A nanobody against a SiaC family protein, substitution by substitution

The starting design was a 113-residue nanobody that sat across a largely helical face of its target, a SiaC family regulatory phosphoprotein domain-containing protein from Bacteroidota. All structures and effects described here came from computation, not from experiment.

The target sequence: MEKLIIQPTHLTPEIKFSPDENIFTISGMSAPEDVRALYYPVIEWMNKFHEEALNGNFKVFNENNPLIFKIDLNYFNSASAKFLFDILLGLKKVADTGIPSIIEWYYEEDDIDMKEAGEDIAELVEMELKYIIKPSQT

The starting nanobody: DVQLQASGGGSVQAGGSLRLSCVASQNSFDDFIYGWYRQVPGSQRERVALIFGDKSPFAGSVEGRFTISRDNAKNSIYLQMNNLKPEDSAVYYCRAFEDDRYWGQGTQVTVSS

Modelled complex:
């Protein structure tokens, strides 16, 4: 399955999904001018990933080597939030195929709003997230 | 950013009811996750309810007493609050779900014994 690599801009995140390397990251800022242009390719990739998992691919992921998905955003707007919800649902479908998964939600120590947002969206999608404190950038 | 206006707060005796309203002024009303939040001065904000599609999780403290609904024709979200208790007294905010630290004007709810 081909990697998904989206380069960041000042308003859009870096997105890097590489199953062979166990790299699944969304990082930076998400305030895109065209949210669908950014995220529709991501959702399409997730759908293909789910199909491959249903076919019994990705057996490299197991309880000792789980899929680790990292959401490491400094900010996201309301339009991006809908797509974060859809991405998390896609991950839930992948996990339901039997792939052990850990979903990490990063927040800076002084960014309580980001942590609360993670807790709220986790309840909305009915998933558990692992909350990871990162140091403020210096 | 999504612009939202909350209204319908007021004073009520314990056991009473209030209905809060939130009107959105943007196109694509259906594409957003909406929520009601509340804050007592000096405390962290508490998420009261979210609504998106057929999902509407509630805080445990209000479950069974509050309901959330939407009217797509009016671009509106409602919070029906029944069997109100003094601990429900707070400023209530309606927002589209986002990582935004700015909370505009809310609507005050005061529940007296």
């Amino acid at each position: 399955m081909e990697k998904l690599i989206i380069q960041p801009t000042h308003l859009t995140p870096e997105i890097k999904f590489s199953p062979d390397e166990n790299i699944f990251t969304i990082s930076g800022m998400s305030a895109p001018e065209d949210v669908r242009a950014l995220y529709y390719p991501v959702i399409e990739w997730m759908n293909k990933f789910h199909e491959e998992a249903l076919n019994g691919n990705f057996k490299v992921f197991n309880e000792n080597n789980p899929l680790i998905f990292k959401i490491d955003l400094n900010y996201f707007n309301s339009a991006s939030a809908k797509f974060l919800f859809d991405i998390l649902l896609g991950l839930k479908k992948v996990a339901d195929t039997g792939i052990p998964s850990i979903i990490e939600w990063y927040y800076e120590e002084d960014d309580i709003d980001m942590k609360e947002a993670g807790e709220d969206i986790a309840e909305l999608v009915e998933m558990e997230l692992k909350y990871i404190i990162k140091p403020s950038q210096t | 950013d999504v612009q939202l206006q909350a209204s319908g707060g007021g004073s009520v005796q314990a056991g009473g009811s209030l209905r809060l309203s939130c009107v959105a002024s943007q196109n694509s009303f259906d594409d957003f996750i909406y929520g009601w939040y509340r804050q007592v001065p000096g405390s962290q904000r508490e998420r009261v309810a979210l609504i998106f599609g057929d999902k509407s999780p509630f805080a445990g403290s209000v479950e069974g007493r509050f309901t959330i609904s939407r009217d797509n024709a009016k671009n509106s979200i409602y919070l029906q609050m029944n069997n109100l208790k003094p601990e429900d007294s707070a400023v209530y905010y309606c927002r589209a779900f986002e990582d935004d630290r700015y909370w505009g004007q809310g609507t005050q709810v005061t529940v007296s014994s």

Numbering runs sequentially along each chain, without an antibody scheme. The binder's Ile33 in CDR1 and Leu50, Phe52, Lys55 and Pro57 in CDR2 gathered around target Leu124. In CDR3, Phe97 lay against target Phe76, Ala81, Ala117, Asp120 and Ile121, while binder Glu98 and Asp99 followed the target from Phe76 to Ser78. From the framework, Arg47 formed salt bridges with target Asp120 and Glu123. Each candidate was made from the best design so far, the parent sequence, and compared with it.

Carrying p.Phe32Leu, p.Glu98Thr and p.Asp100Thr, the first candidate was improved in predicted binding. Binder Leu32 still rested on target Ser78. Thr98 gave up the glutamate's hydrogen bonds to that serine and bonded to the backbone of target Phe76, while binder Asp1 became the serine's partner. Thr100 only brushed the target. No single substitution could take the credit, and all three entered the parent sequence.

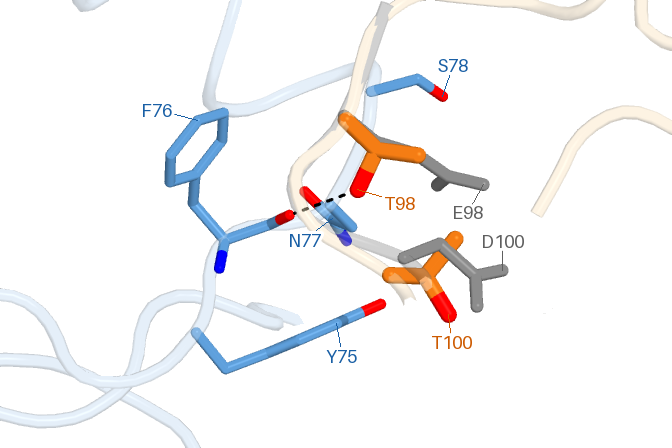
The substitutions p.Glu98Thr and p.Asp100Thr beside target Tyr75 to Ser78, with old side chains gray, new ones orange and target residues blue. Each close-up shows one of several predicted models, with close polar atoms joined by dashes; the text follows the consensus of the predictions, so the two can differ.

With p.Phe52Leu, predicted binding weakened. The leucine reached target Lys82, Phe85 and Leu124 just as the phenylalanine had, and binder Tyr37 even gained a hydrogen bond to target Asp120. The contacts therefore did not explain the loss, although a broad aromatic ring may cover this patch more fully. Phe52 stayed.

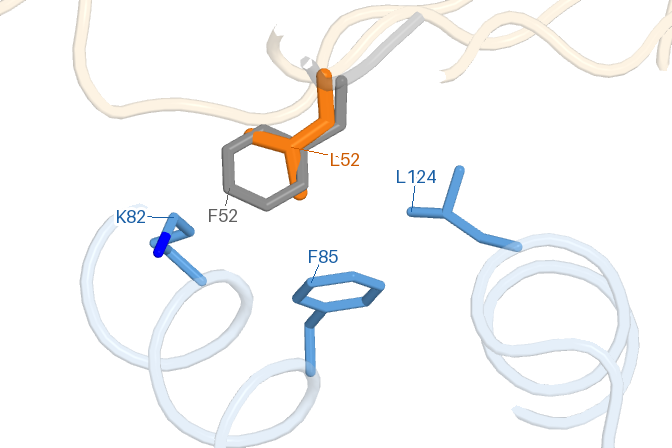
The substitution p.Phe52Leu with target Lys82, Phe85 and Leu124.

As for p.Asp99Leu, modelled binding improved. The aspartate had lain against target Tyr75, Phe76 and Met114, with its negative charge close to that of target Asp111. Leucine kept this packing, added target Asp113 and shared a backbone hydrogen bond with Phe76. Placing a hydrocarbon among aromatic and methionine side chains, and removing the repulsion, probably outweighed the loss of the salt bridge from binder Arg101 to Asp111. Leu99 was carried forward.

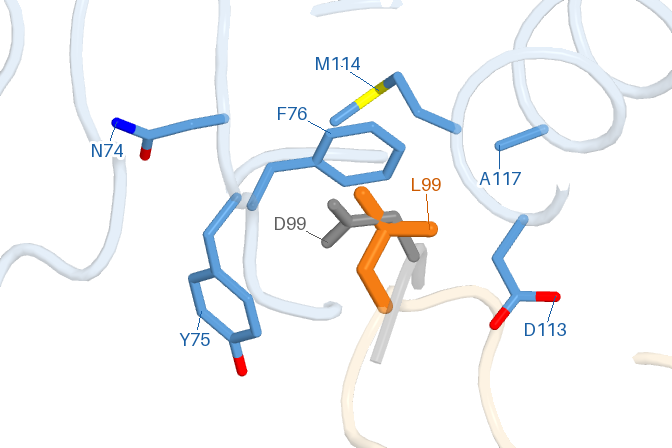
The substitution p.Asp99Leu among target Tyr75, Phe76, Asp113 and Met114.

Carrying p.Thr98Ile, the binder was predicted to bind far less well than the parent sequence. Isoleucine still touched target Asn77 and Ser78, but the hydrogen bond to the backbone of target Phe76 disappeared, and binder Phe52 came off target Leu124. A larger, nonpolar side chain seemed ill suited to this polar stretch, and the candidate was dropped.

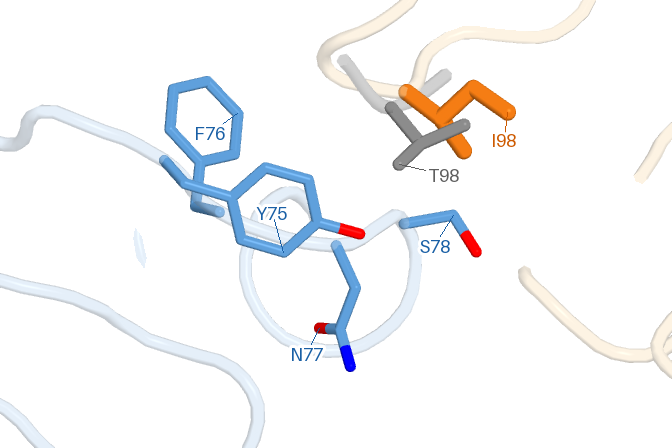
The substitution p.Thr98Ile beside target Phe76, Asn77 and Ser78.

With p.Lys55Gln, computed binding weakened sharply. The lysine had lain across target Phe85 and Leu124, presumably using the long hydrocarbon portion of its side chain. The candidate could not be placed reliably on the target, so there were no new contacts to interpret. Lys55 remained.

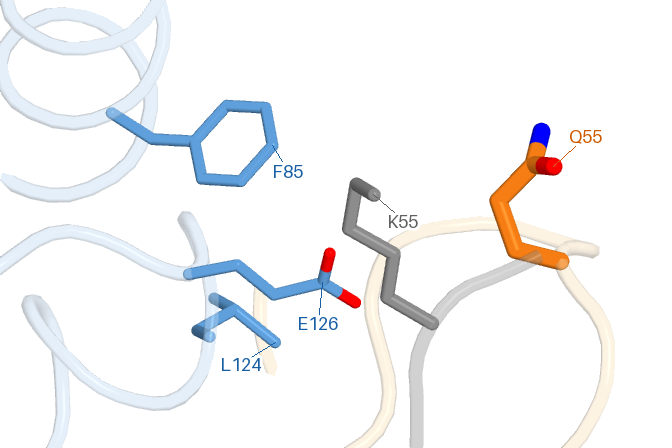
The substitution p.Lys55Gln, laid onto the parent's pose, with target Phe85, Leu124 and Glu126.

In the case of p.Leu50Ile, predicted binding suffered greatly. Leucine had touched both Asp120 and Leu124 of the target, whereas isoleucine reached only Leu124, and binder Lys55 lost target Phe85. Because the two side chains are isomers, the likely cause was shape: isoleucine branches closer to the backbone. The parent sequence kept its leucine.

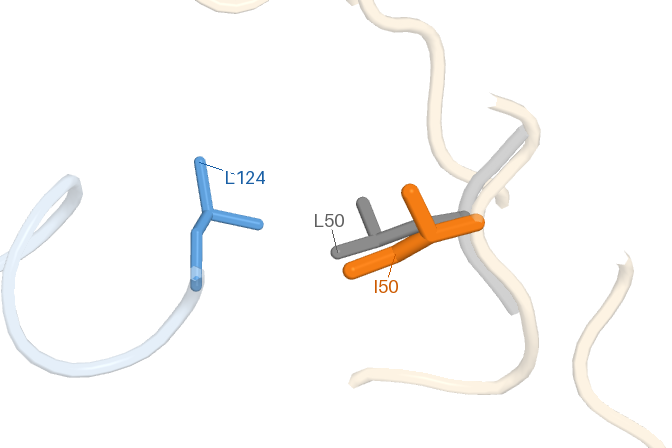
The substitution p.Leu50Ile near target Leu124, with the old binder laid onto the new pose.

Carrying p.Asp31Pro, p.Leu32Gln and p.Pro57Ala, the next candidate was severely impaired in modelled binding. Proline removed the salt bridge from binder position 31 to target Arg36, and glutamine only grazed target Ser78, though alanine preserved the contacts with target Glu123 and Leu124. Farther away, binder Phe52 lost Leu124, and Leu99 lost its backbone bond to target Phe76. The blame could not be divided among the three, and none was kept.

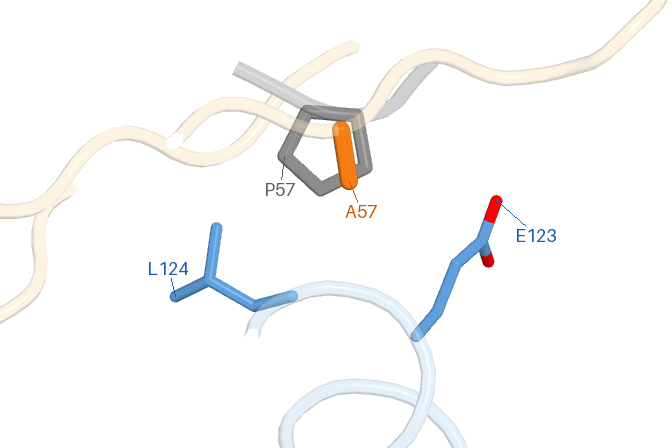
The substitution p.Pro57Ala with target Glu123 and Leu124.

With p.Lys55Tyr, expected binding fell steeply. Tyrosine scarcely reached target Leu124 and no longer rested on target Phe85. CDR3 also loosened, as Phe97 lost target Ile121 and Thr98 lost its hydrogen bond, and a new salt bridge from binder Arg101 to target Glu116 did not compensate. Since glutamine had also fared badly, the site appeared to prefer lysine's flexible reach, its positive charge, or both. Lysine was retained.

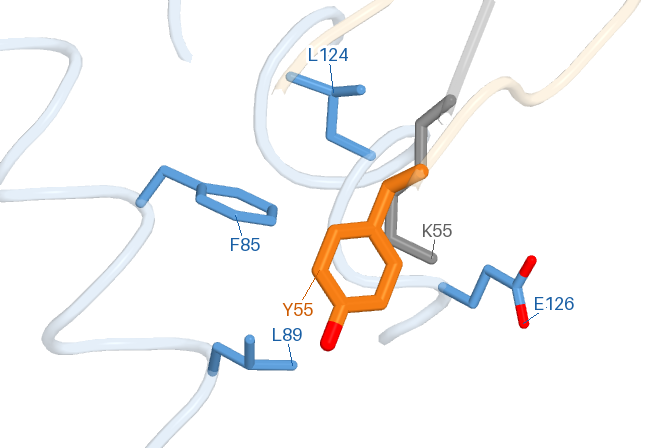
The substitution p.Lys55Tyr with target Phe85, Leu89, Leu124 and Glu126.

When it came to p.Pro57Gly, p.Phe58Tyr and p.Leu99Gln, predicted binding suffered heavily. Glycine surrendered the proline's packing against target Glu123 and Leu124, while binder position 58 stayed marginal with either ring. Gln99 held on to target Phe76 and Met114 but lost Tyr75, Asp113 and the backbone hydrogen bond. Thinner packing in both CDR2 and CDR3 was a plausible cause, though the effects were not separated. The candidate was set aside.

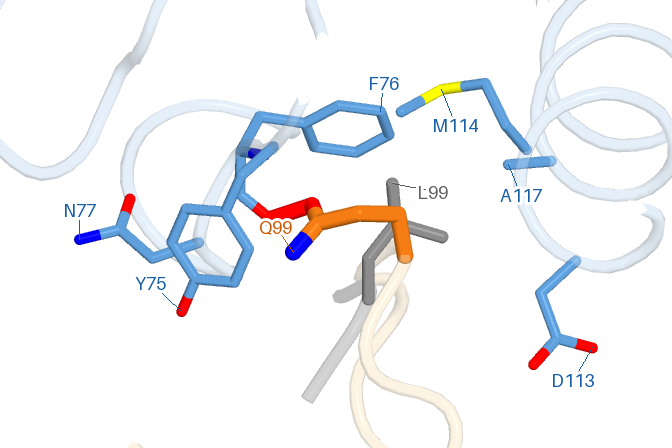
The substitution p.Leu99Gln among target Tyr75, Phe76, Asp113 and Met114.

Carrying p.Ile33Val, the binder was far weaker than the parent sequence in computed binding. Isoleucine had touched target Leu124, and valine, one carbon smaller, may have fallen short of it. That remained conjecture, because no dependable arrangement of the complex emerged. Ile33 stayed.

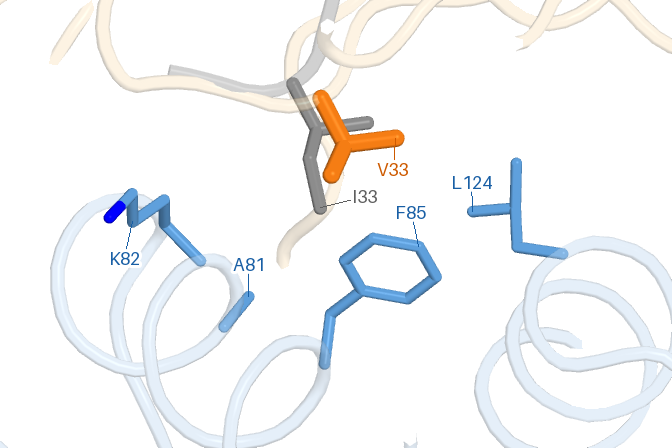
The substitution p.Ile33Val with target Ala81, Lys82, Phe85 and Leu124.

With p.Leu50Thr, predicted binding weakened greatly. Like isoleucine, threonine kept target Leu124 but lost Asp120, and binder Lys55 again parted from target Phe85. Binder Phe97 and Thr98 also lost their hold on target Phe76. A polar and a nonpolar replacement, both branched near the backbone, had now behaved alike, which strengthened the case for leucine's shape. The parent sequence was unchanged.

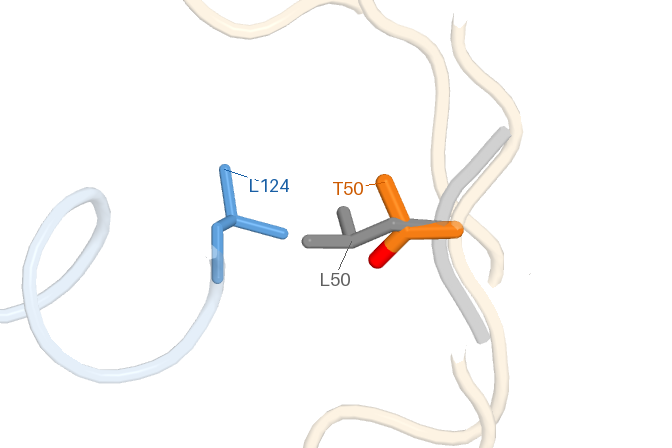
The substitution p.Leu50Thr near target Leu124, with the old binder laid onto the new pose.

As for p.Thr98Ser, modelled binding improved. Serine stayed against target Asn77 and Ser78, and binder Asp31 moved its salt bridge from target Arg36 to Lys82. Notably, serine lacked the threonine's hydrogen bond to target Phe76, so losing that bond could hardly have been the whole trouble with isoleucine. A preference for a small, polar side chain fitted both results better. Ser98 joined the parent sequence.

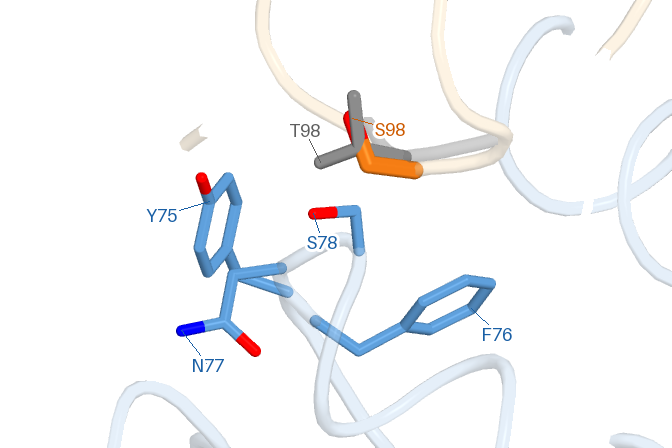
The substitution p.Thr98Ser beside target Phe76, Asn77 and Ser78.

Carrying p.Lys55Tyr, p.Phe97Arg and p.Leu99Asp, the binder was greatly impaired in predicted binding. It shifted on the target, and Arg97 left target Phe76, Ala81 and Ile121 while forming a salt bridge with Asp120. Tyr55 kept target Phe85 but lost Leu124, along with the salt bridge to target Glu126 that lysine made in this parent. Asp99 lost target Asp113, Met114 and the backbone bond to Phe76. Any of these could have contributed, and all three substitutions were discarded.

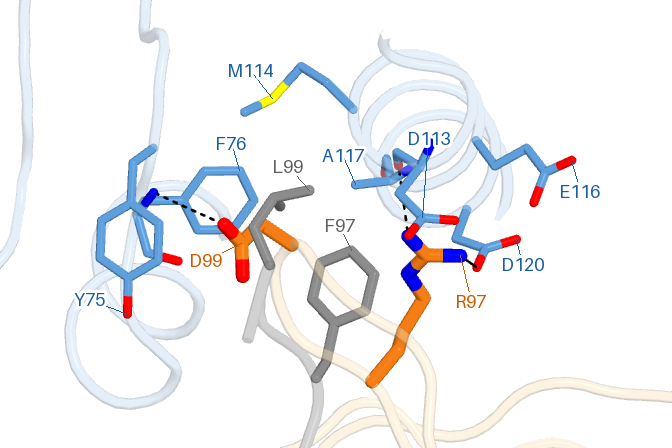
The substitutions p.Phe97Arg and p.Leu99Asp with target Phe76, Asp113, Met114, Glu116 and Asp120.

With p.Asp30Asn, p.Leu32Phe and p.Phe97Arg, computed binding held roughly steady. Binder position 30 had no lasting contact before or after, and position 32 touched target Ser78 either way. The pose shifted again, and Arg97 now formed salt bridges with target Asp113, Glu116 and Asp120. Pairing with this acidic patch may have offset the lost aromatic packing, which suggested that arginine alone had not sunk the previous candidate. Without a gain, the parent sequence stood.

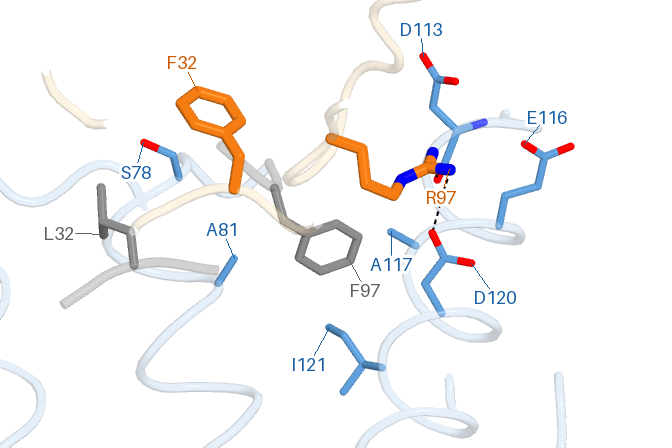
The substitutions p.Phe97Arg and p.Leu32Phe with target Ser78, Asp113, Glu116 and Asp120.

In the case of p.Leu99Asp alone, predicted binding suffered. Aspartate retained target Tyr75, Phe76 and Met114, kept the backbone bond and even added a hydrogen bond to the backbone of Met114. However, it lost target Asp113 and put a negative charge back beside target Asp111. The reversal supported the earlier inference that this site preferred an uncharged, hydrophobic side chain, and Leu99 remained.

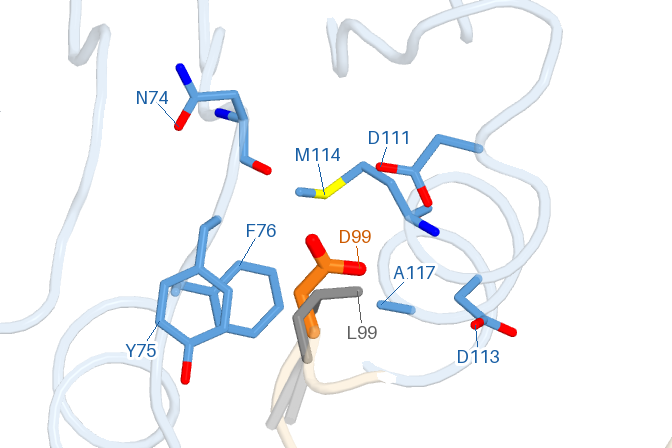
The substitution p.Leu99Asp among target Tyr75, Phe76, Asp111, Asp113 and Met114.

Carrying p.Phe52Leu, now alongside Ser98 and Leu99, the binder was expected to bind far more weakly than the parent sequence. This time leucine kept target Lys82 and Phe85 but missed Leu124. Binder Lys55 lost target Leu124 and Glu126, and binder Pro57 lost target Glu123, so the ring probably helped to seat its CDR2 neighbours. Phenylalanine was kept.

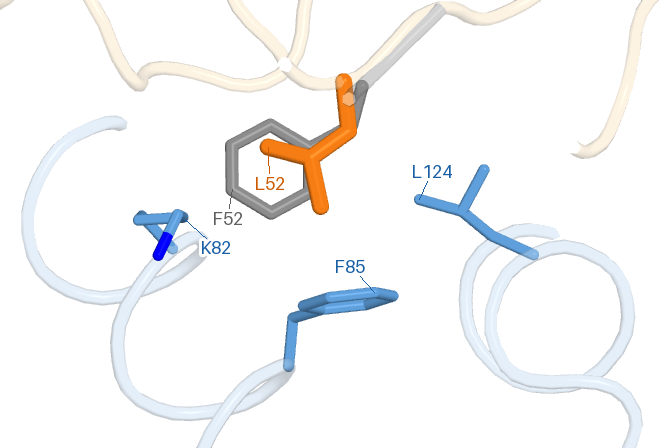
The substitution p.Phe52Leu beside target Lys82, Phe85 and Leu124.

The best design overall was thus the candidate that introduced Ser98. It differed from the start by p.Phe32Leu, p.Glu98Ser, p.Asp99Leu and p.Asp100Thr, its predicted binding was far better, and its interface was modelled with confidence.

The final sequence: DVQLQASGGGSVQAGGSLRLSCVASQNSFDDLIYGWYRQVPGSQRERVALIFGDKSPFAGSVEGRFTISRDNAKNSIYLQMNNLKPEDSAVYYCRAFSLTRYWGQGTQVTVSS

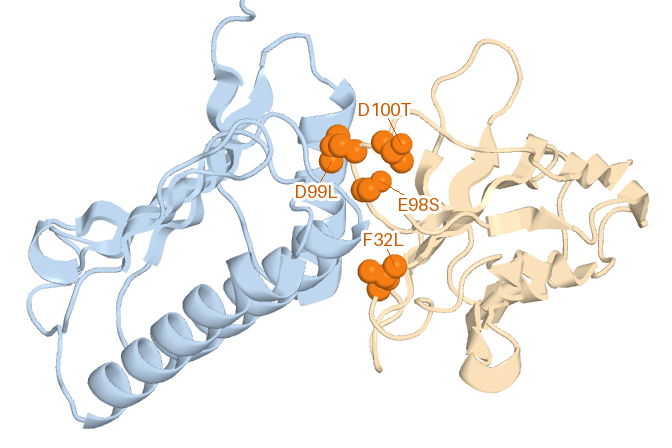
The whole final complex, with the target pale blue, the binder pale orange and the side chains that differ from the start as orange spheres.

What, then, did this target want from a binder? Around target Phe85 and Leu124, the predictions favored a closely fitted cluster of binder side chains: isoleucine at 33, leucine at 50, an aromatic phenylalanine at 52 and a long, positive lysine at 55, within reach of target Glu126. Binder Pro57 and the salt bridges of Asp31 and Arg47 bordered this cluster, though none was tested alone. In CDR3, the predictions favored a small, polar serine at 98 against target Asn77 and Ser78, and a hydrophobic leucine at 99 against target Tyr75, Phe76 and Met114. Binder position 97 packed widely as phenylalanine, although arginine facing the acidic helix was tolerated in one combination.

The predictions argued against smaller side chains at binder positions 33 and 52, branching near the backbone at 50, glutamine or tyrosine at 55, nonpolar bulk at 98, and a negative charge at 99, close to target Asp111.